A surface that mixes greasy side chains with charges and exposed backbone poses a double problem: a binder has to cover the nonpolar part while replacing the hydrogen bonds that polar groups had with water. Here the surface was formed by helices and loops of the plasmid maintenance system antidote protein, and the binder was a 125-residue nanobody.

Target sequence: MKMHNPPHPGEMIEGILEDLDLGIRELARALNVAPSTVQRLVSCHSAVSPEMAVKLAAVLGSTPAMWLRLQAAYDLGKAEENIDISNLTKLYKPDPVSLHN

Starting nanobody: QVQLQESGGGLVQAGGSLRLSCTTSGFTFSLPIMSWFRQAPGEEREFVGAIFGKAGYTDYADSVKGRFTISRDNAKNTFYLQMNSLKTEDTAVYYCAAARFLGSFDYSAESFQYWGQGTQVTVSS

A model of the two together, with the target as the first chain:
């Protein structure tokens, strides 16, 4: 089952900051990045890189893998909305040996 | 005070459907992870699925994928578990639970701080 309208990781970051009563500058200091880097993440104008996922997990919790899964789900959802596959050719065919069950 | 209340449990025949509701109130944090767990007699609580984020990202245990759907109605502060194609193995007490996406989070029961009282689902053959 595919996700529909998965959240950008920036949405989760924004919610966490609200809960902690912290701002962009406090998070940027904790991540050792520029405030503009955090602003772009929270506003969903940049993606969570693997490096940023490690930092976010260390600073805000969860795991780097979970942060990356959120980003991948968002990117996949956007691609599926924007990509028309009706004109693509299916090359994969079931392996006849694997179909004996 | 955070409160979670399940409803909608009952007896249903295998192959049937049932919809559970969890009414929520009192959250002091903005983006709770809302989850369903279940517990059969003599077993530990088992993750069923979760919904979180403003857009409603959902994730499910493999045993229920394709059969169960989590949704929510923010206007009613309620989230739902739609259970289709029920099997006798789905018989359990179903719990709604809530967590924050802070600290060490995974889908284990230990990551969830807030729990409902549970509703019994019984699937007969």
């Amino acid at each position: 089952m595919k996700m529909h309208n998965p959240p950008h990781p920036g949405e989760m970051i924004e919610g966490i900051l609200e809960d902690l009563d912290l701002g962009i500058r406090e998070l940027a200091r904790a991540l050792n990045v520029a405030p503009s880097t955090v602003q772009r993440l929270v506003s969903c104008h940049s993606a969570v890189s693997p490096e940023m996922a490690v930092k976010l997990a260390a600073v805000l919790g969860s795991t780097p893998a979970m942060w990356l899964r959120l980003q991948a789900a968002y990117d996949l959802g956007k691609a599926e909305e924007n990509i028309d596959i009706s004109n693509l050719t299916k090359l994969y065919k079931p392996d006849p040996v694997s179909l004996h069950n | 005070q955070v409160q979670l209340q399940e409803s909608g449990g009952g007896l249903v025949q295998a192959g049937g459907s049932l919809r559970l509701s969890c009414t929520t109130s009192g959250f002091t944090f903005s983006l709770p992870i809302m989850s369903w767990f279940r517990q059969a007699p003599g077993e530990e609580r088992e993750f069923v699925g979760a919904i979180f984020g403003k857009a409603g990202y959902t994730d499910y245990a493999d045993s229920v994928k394709g059969r169960f759907t989590i949704s929510r109605d923010n206007a009613k502060n309620t989230f739902y578990l739609q259970m289709n194609s029920l099997k006798t193995e789905d018989t359990a007490v179903y719990y709604c639970a809530a967590a924050r996406f802070l600290g060490s989070f995974d889908y284990s029961a230990e990551s969830f701080q807030y729990w409902g009282q549970g509703t019994q689902v019984t699937v007969s053959s």

All structures and binding outcomes below were computed, and none was measured. Residues are numbered sequentially along each chain, without an antibody numbering scheme. The parent means the best design so far.

## Design 1: position 57

With tyrosine 57 changed to phenylalanine in CDR2, interaction with the target was predicted to be disfavoured relative to the starting nanobody. The change removed a hydroxyl and kept the ring. Neither nanobody could be placed reliably on the target, so contacts offered no explanation.

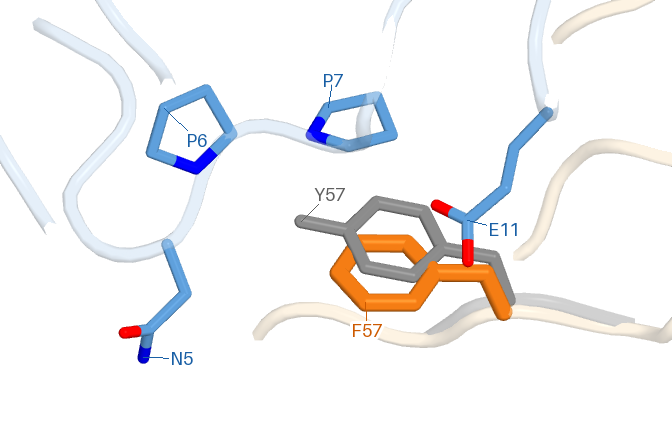
Tyrosine 57 to phenylalanine near target Asn5, Pro7 and Glu11, with the old binder laid onto the new pose (old side chain gray, new orange, target residues blue). Dashes in these pictures mark polar contacts in a single prediction; the text follows the consensus of the predictions, so the two can differ.

## Design 2: position 100

Compared with the parent, the binder carrying arginine 100 to leucine showed a predicted loss of affinity. A charged CDR3 side chain became a shorter, nonpolar one, but the binding geometry remained uncertain, as did the cause.

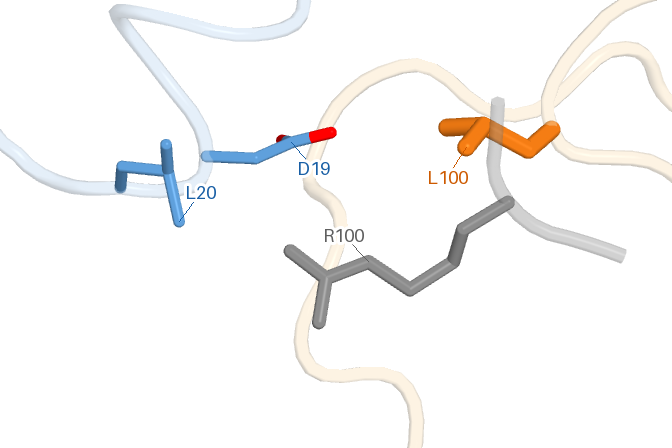
Arginine 100 to leucine, with target Asp19 and Leu20.

## Design 3: positions 29 and 55

With phenylalanine 29 to serine and alanine 55 to glycine, modelled binding came out weaker than for the parent. CDR1 lost a ring and CDR2 a methyl group. No dependable complex emerged to show which mattered.

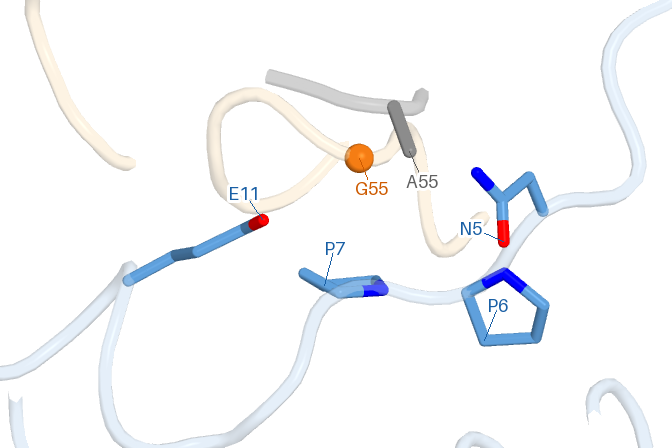
Alanine 55 to glycine, with target Asn5, Pro6, Pro7 and Glu11.

## Design 4: position 103

Changing glycine 103 to leucine rendered the binder less sticky toward the target in the prediction. Leucine added bulk and may have restricted the CDR3 backbone, though no reliable structure supported that reading. The starting nanobody remained the parent.

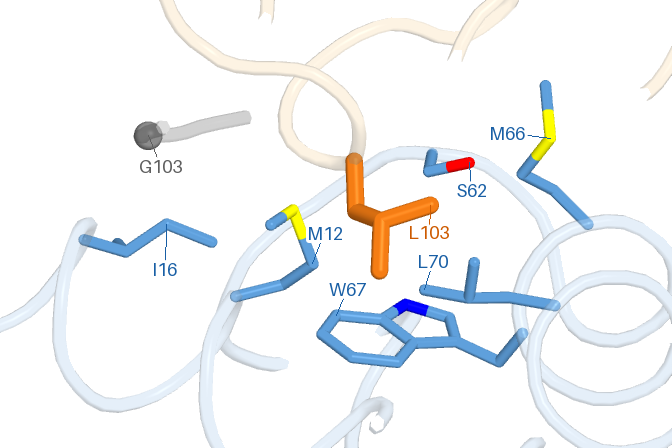
Glycine 103 to leucine near target Met12, Met66 and Trp67, with the old binder laid onto the new pose.

## Design 5: positions 55 and 104

Once the binder acquired alanine 55 to glycine and serine 104 to leucine, the complex was expected to be far more stable. For the first time, the nanobody took a well-defined position. In CDR3, Leu104 lay against target Met66 and made a backbone hydrogen bond to target Ser62, while Gly55 in CDR2 only grazed target Asn5.

Leucine suits the flexible, nonpolar side chain of methionine and plausibly helped anchor the loop. Neither change was tested alone, however, so the credit belonged to the pair. Both were carried forward.

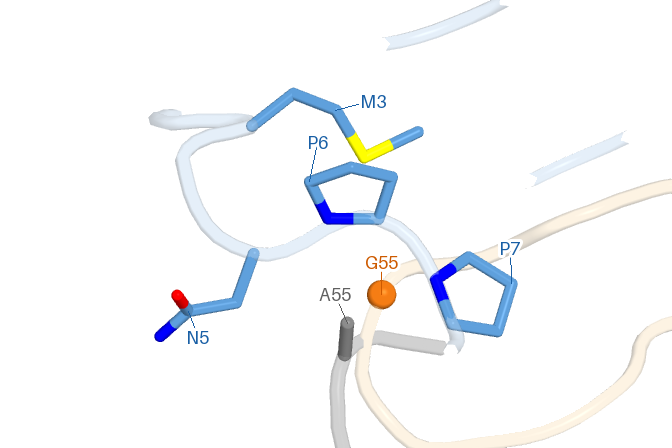
Alanine 55 to glycine, with target Met3, Asn5, Pro6 and Pro7.

## Design 6: positions 29 and 107

Under phenylalanine 29 to serine and tyrosine 107 to phenylalanine, the computed interaction was strongly disfavoured against the new parent. Phe29 had only brushed target Asp19, whereas Tyr107 in CDR3 had rested on target Met66 and Arg69. The variant had no reliable placement. Tyrosine's hydroxyl may suit that partly charged border, but the two changes could not be separated.

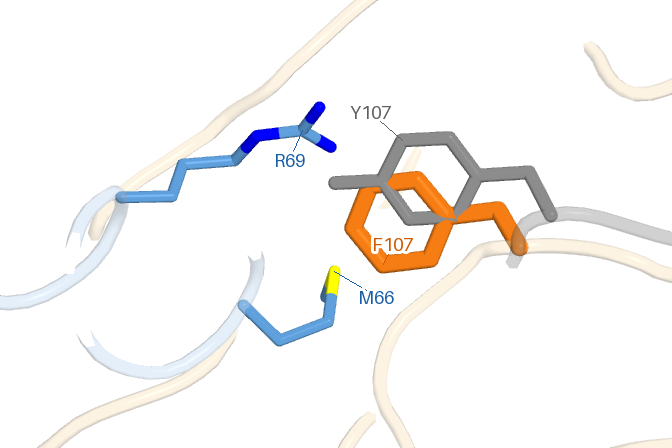
Tyrosine 107 to phenylalanine, overlaid on the earlier pose, with target Met66 and Arg69.

## Design 7: position 52

In comparison to the parent, the binder carrying phenylalanine 52 to isoleucine showed a large loss of predicted affinity. The CDR2 ring had packed against target Leu70; isoleucine made only glancing contact with target Pro7, Met12 and Leu70. Both side chains are hydrophobic, so this patch probably needed the reach and flat face of the ring.

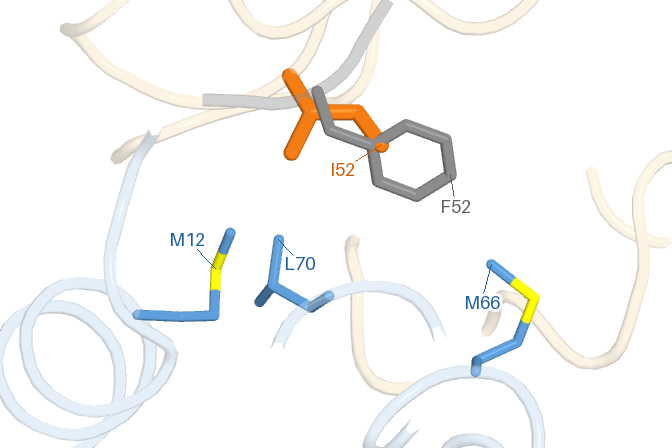
Phenylalanine 52 to isoleucine, with target Met12, Met66 and Leu70.

## Design 8: positions 55, 104 and 107

With glycine 55 to asparagine, leucine 104 to asparagine and tyrosine 107 to serine, computed binding came out far weaker than for the parent. Gly55 had been at the fringe, near target Asn5, but Leu104 and Tyr107 had both covered target Met66. The variant lost its defined position, perhaps because small polar side chains made poor partners for that methionine.

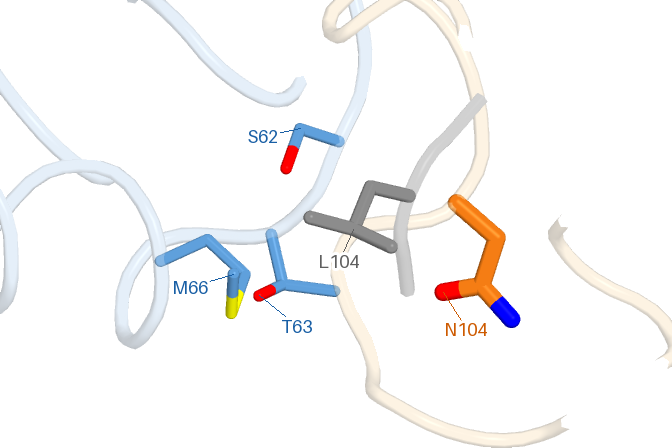
Leucine 104 to asparagine, overlaid on the earlier pose, with target Ser62, Thr63 and Met66.

## Design 9: positions 31, 33 and 105

Together, leucine 31 to isoleucine, isoleucine 33 to methionine and phenylalanine 105 to tryptophan were predicted to render the binder far less sticky. In the parent's CDR1, Leu31 lay on target Glu11 and Met12, and Ile33 just reached that methionine. Phe105 in CDR3 sat on target Ser62 and Thr63. The variant could not be positioned with confidence. All three side chains stayed hydrophobic, suggesting a problem of shape or size.

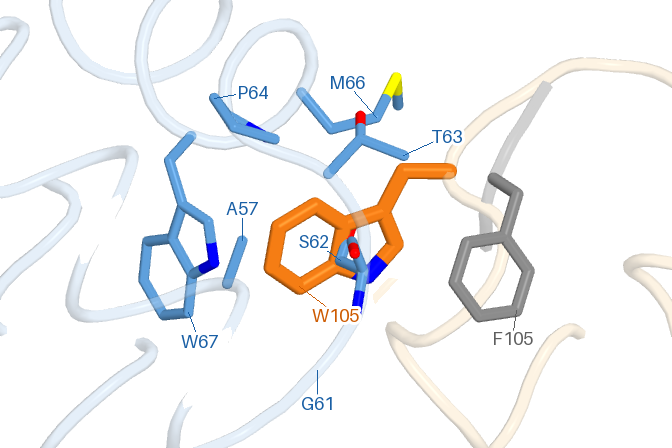
Phenylalanine 105 to tryptophan, overlaid on the earlier pose, with target Ser62, Thr63 and their neighbours.

## Design 10: position 105

When the binder acquired phenylalanine 105 to lysine, the modelled complex was more stable than the parent's. The ring had simply leaned on target Ser62 and Thr63. Lysine kept the contact with Thr63 and added a hydrogen bond to the backbone of Ser62. A flexible chain ending in a hydrogen-bond donor probably matched this polar target loop better. The change was kept.

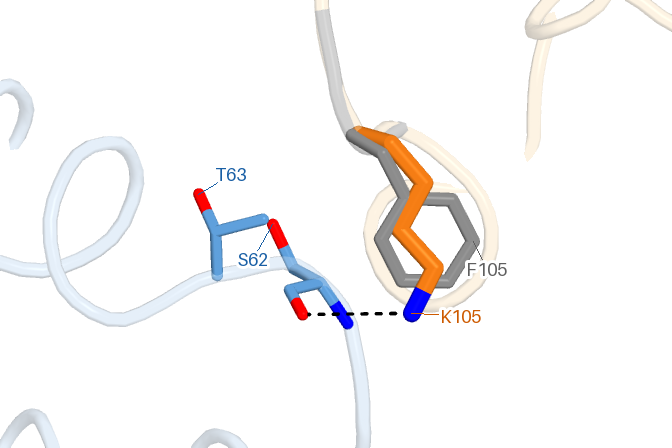
Phenylalanine 105 to lysine, with target Ser62 and Thr63.

## Design 11: positions 29, 31 and 102

Under phenylalanine 29 to serine, leucine 31 to threonine and leucine 102 to proline, interaction was predicted to be strongly favoured over the parent's. Ser29 hydrogen-bonded to target Asp19, which the ring had scarcely reached. Thr31 lay against target Met12, Gly15 and Ile16, where leucine had met Glu11 and Met12. In CDR3, Pro102 gave up target Leu60 and Gly61 but kept the packing on target Ile16 and the backbone-to-backbone hydrogen bond with target Ser62.

Other binder residues adjusted. Ser30 traded its hydrogen bond to the backbone of target Gly15 for packing there and a hydrogen bond to target Glu18. Lys105 lost its bond to the backbone of target Ser62 and gained a backbone hydrogen bond to target Thr63.

Small hydroxyl side chains plausibly let CDR1 fit the acidic helix, and proline may have stiffened CDR3. No change was isolated, and Ser29 had also appeared in designs 3 and 6, so it did not guarantee a gain. All three were carried forward.

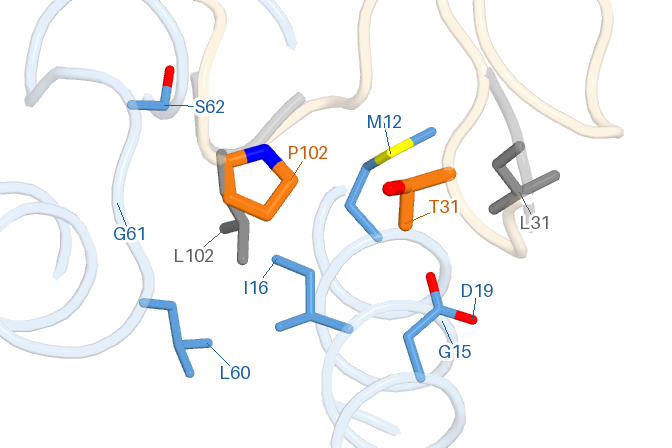
Leucine 102 to proline and leucine 31 to threonine, with target Met12, Gly15, Ile16 and Ser62.

## Design 12: positions 29 and 59

Compared with this parent, the binder carrying serine 29 to histidine and aspartate 59 to glutamate showed a large loss of computed affinity. His29 only skimmed target Asp19, without serine's hydrogen bond. In CDR2, Glu59 preserved aspartate's salt bridge with target Arg69 and also packed against it, while binder Phe52 lost contact with target Met66. The missing bond and packing could each have contributed.

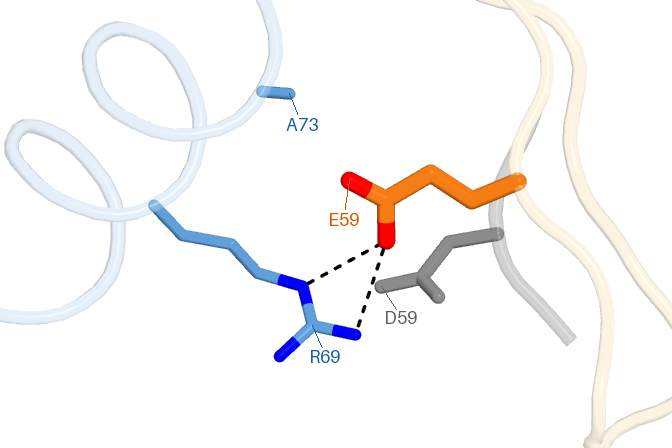
Aspartate 59 to glutamate, with target Arg69 and Ala73.

## Design 13: positions 52, 58 and 105

With phenylalanine 52 to isoleucine, threonine 58 to isoleucine and lysine 105 to glycine, predicted binding came out far weaker than for the parent. Phe52 had covered target Met66 and Leu70, Lys105 had lain along target Ser62 and Thr63, and Thr58 in CDR2 had made no consistent contact. The variant's geometry was unresolved. Given design 7, Ile52 was a likely contributor.

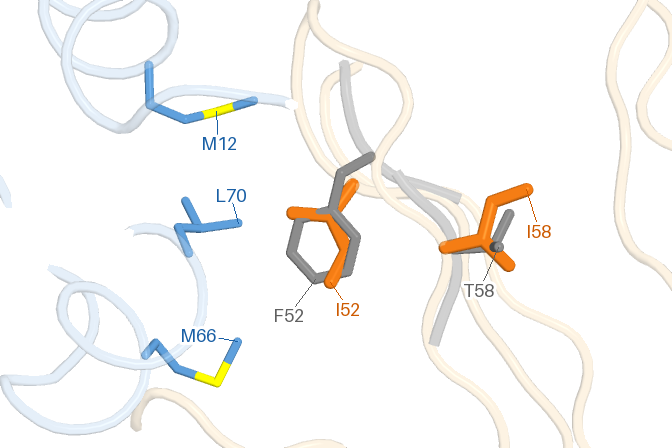
Phenylalanine 52 and threonine 58 to isoleucine, overlaid on the earlier pose, with target Met12, Met66 and Leu70.

## Design 14: positions 55, 59 and 105

Glycine 55 to serine, aspartate 59 to leucine and lysine 105 to proline left the modelled binder far less sticky than the parent. Gly55 had lightly touched target Asn5 and Glu11, Asp59 had paired with target Arg69, and Lys105 had made a backbone hydrogen bond to target Thr63. Leucine cannot form a salt bridge and proline lacks a backbone NH, so either may have hurt, but no trustworthy complex was available to check.

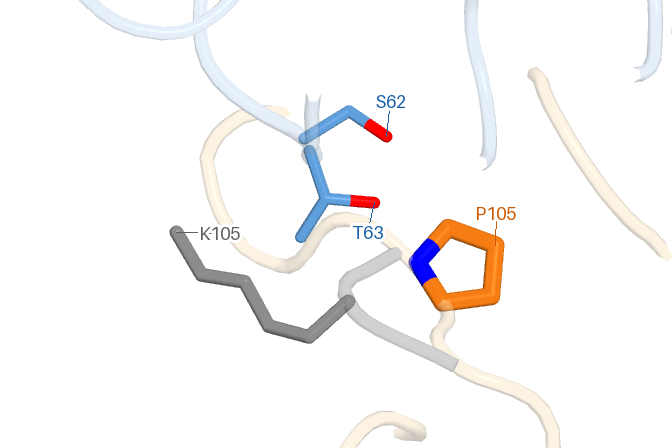
Lysine 105 to proline, overlaid on the earlier pose, with target Ser62 and Thr63.

## Design 15: positions 57, 104 and 105

Once the binder acquired tyrosine 57 to phenylalanine, leucine 104 to arginine and lysine 105 to glycine, the complex was expected to be far less stable. The parent's Tyr57 had rested on target Pro7, Leu70 and Ala73, and its Leu104 and Lys105 had engaged target Ser62, Thr63 and Met66. The variant found no clear orientation. A charge beside the methionine, a looser CDR3 or the missing hydroxyl might each have played a part.

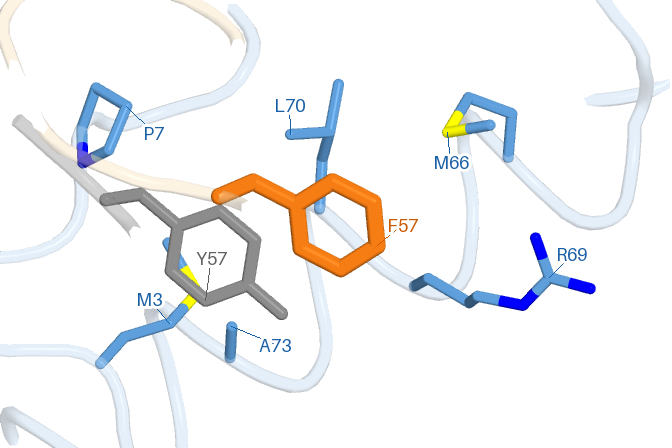
Tyrosine 57 to phenylalanine, with target Pro7, Arg69, Leu70 and Ala73.

## Design 16: positions 31 and 101

Under threonine 31 to tyrosine and phenylalanine 101 to tryptophan, the computed interaction was strongly disfavoured relative to the parent. Tyr31 retained target Met12 but lost Gly15 and Ile16. In CDR3, Trp101 kept phenylalanine's contacts with target Met12, Ser62, Met66, Trp67 and Leu70 and added Ile16. Meanwhile, binder Pro102 came away from target Ile16, and binder Phe52 from target Met66. The larger rings may have crowded an already close fit.

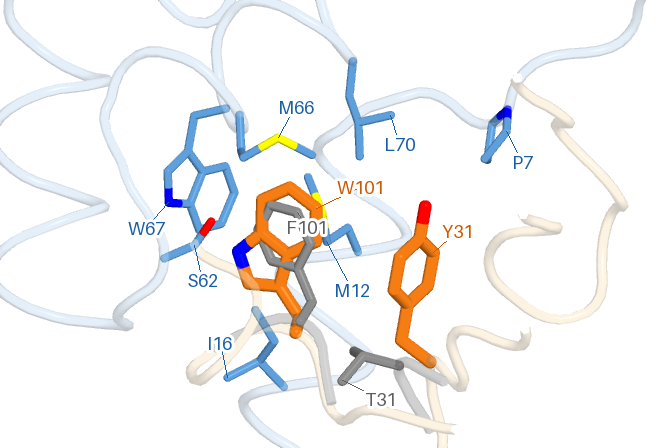
Phenylalanine 101 to tryptophan and threonine 31 to tyrosine, with target Met12, Ile16, Met66 and Trp67.

## What the target wanted

Design 11 was the best overall, with far stronger predicted binding than the start and a confidently modelled interface. It differed from the starting nanobody by Ser29, Thr31, Gly55, Pro102, Leu104 and Lys105.

Final sequence: QVQLQESGGGLVQAGGSLRLSCTTSGFTSSTPIMSWFRQAPGEEREFVGAIFGKGGYTDYADSVKGRFTISRDNAKNTFYLQMNSLKTEDTAVYYCAAARFPGLKDYSAESFQYWGQGTQVTVSS

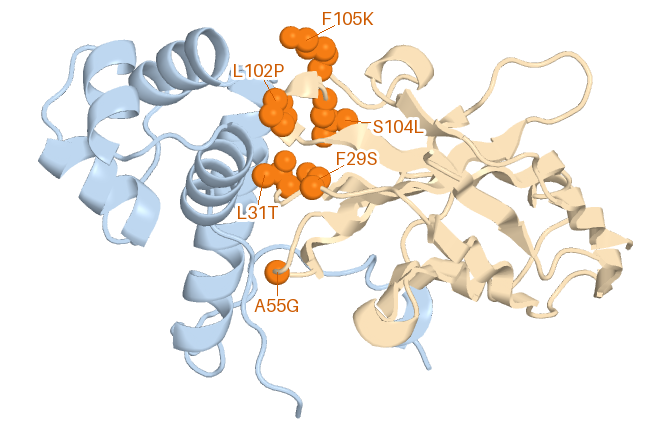
The final complex, with the target pale blue, the binder pale orange and side chains that differ from the start as orange spheres.

The predictions favoured a closely fitted hydrophobic centre. Binder Phe101 sat among target Met12, Met66, Trp67 and Leu70, while the rings of Phe52 and Tyr57 also met target Leu70. The binder's nonpolar Leu104 and aromatic Tyr107 helped cover target Met66.

Around that centre, they favoured matched polar groups. In CDR1, this meant small hydroxyl side chains, with Ser29 and Ser30 bonding to target Asp19, Ser30 also to target Glu18, and Thr31 tucked against the same helix. An acid at binder position 59 paired with target Arg69. Binder Pro102, Leu104 and Lys105 held target Ser62 and Thr63 through backbone hydrogen bonds, with lysine preferred to phenylalanine at 105.

The clearest change to avoid was replacing the ring at binder position 52 with isoleucine. The predictions also went against designs with bulkier residues at 31 and 101, polar or charged residues at 104, glycine or proline at 105, or replacements for Tyr107, although these were only tested alongside other changes.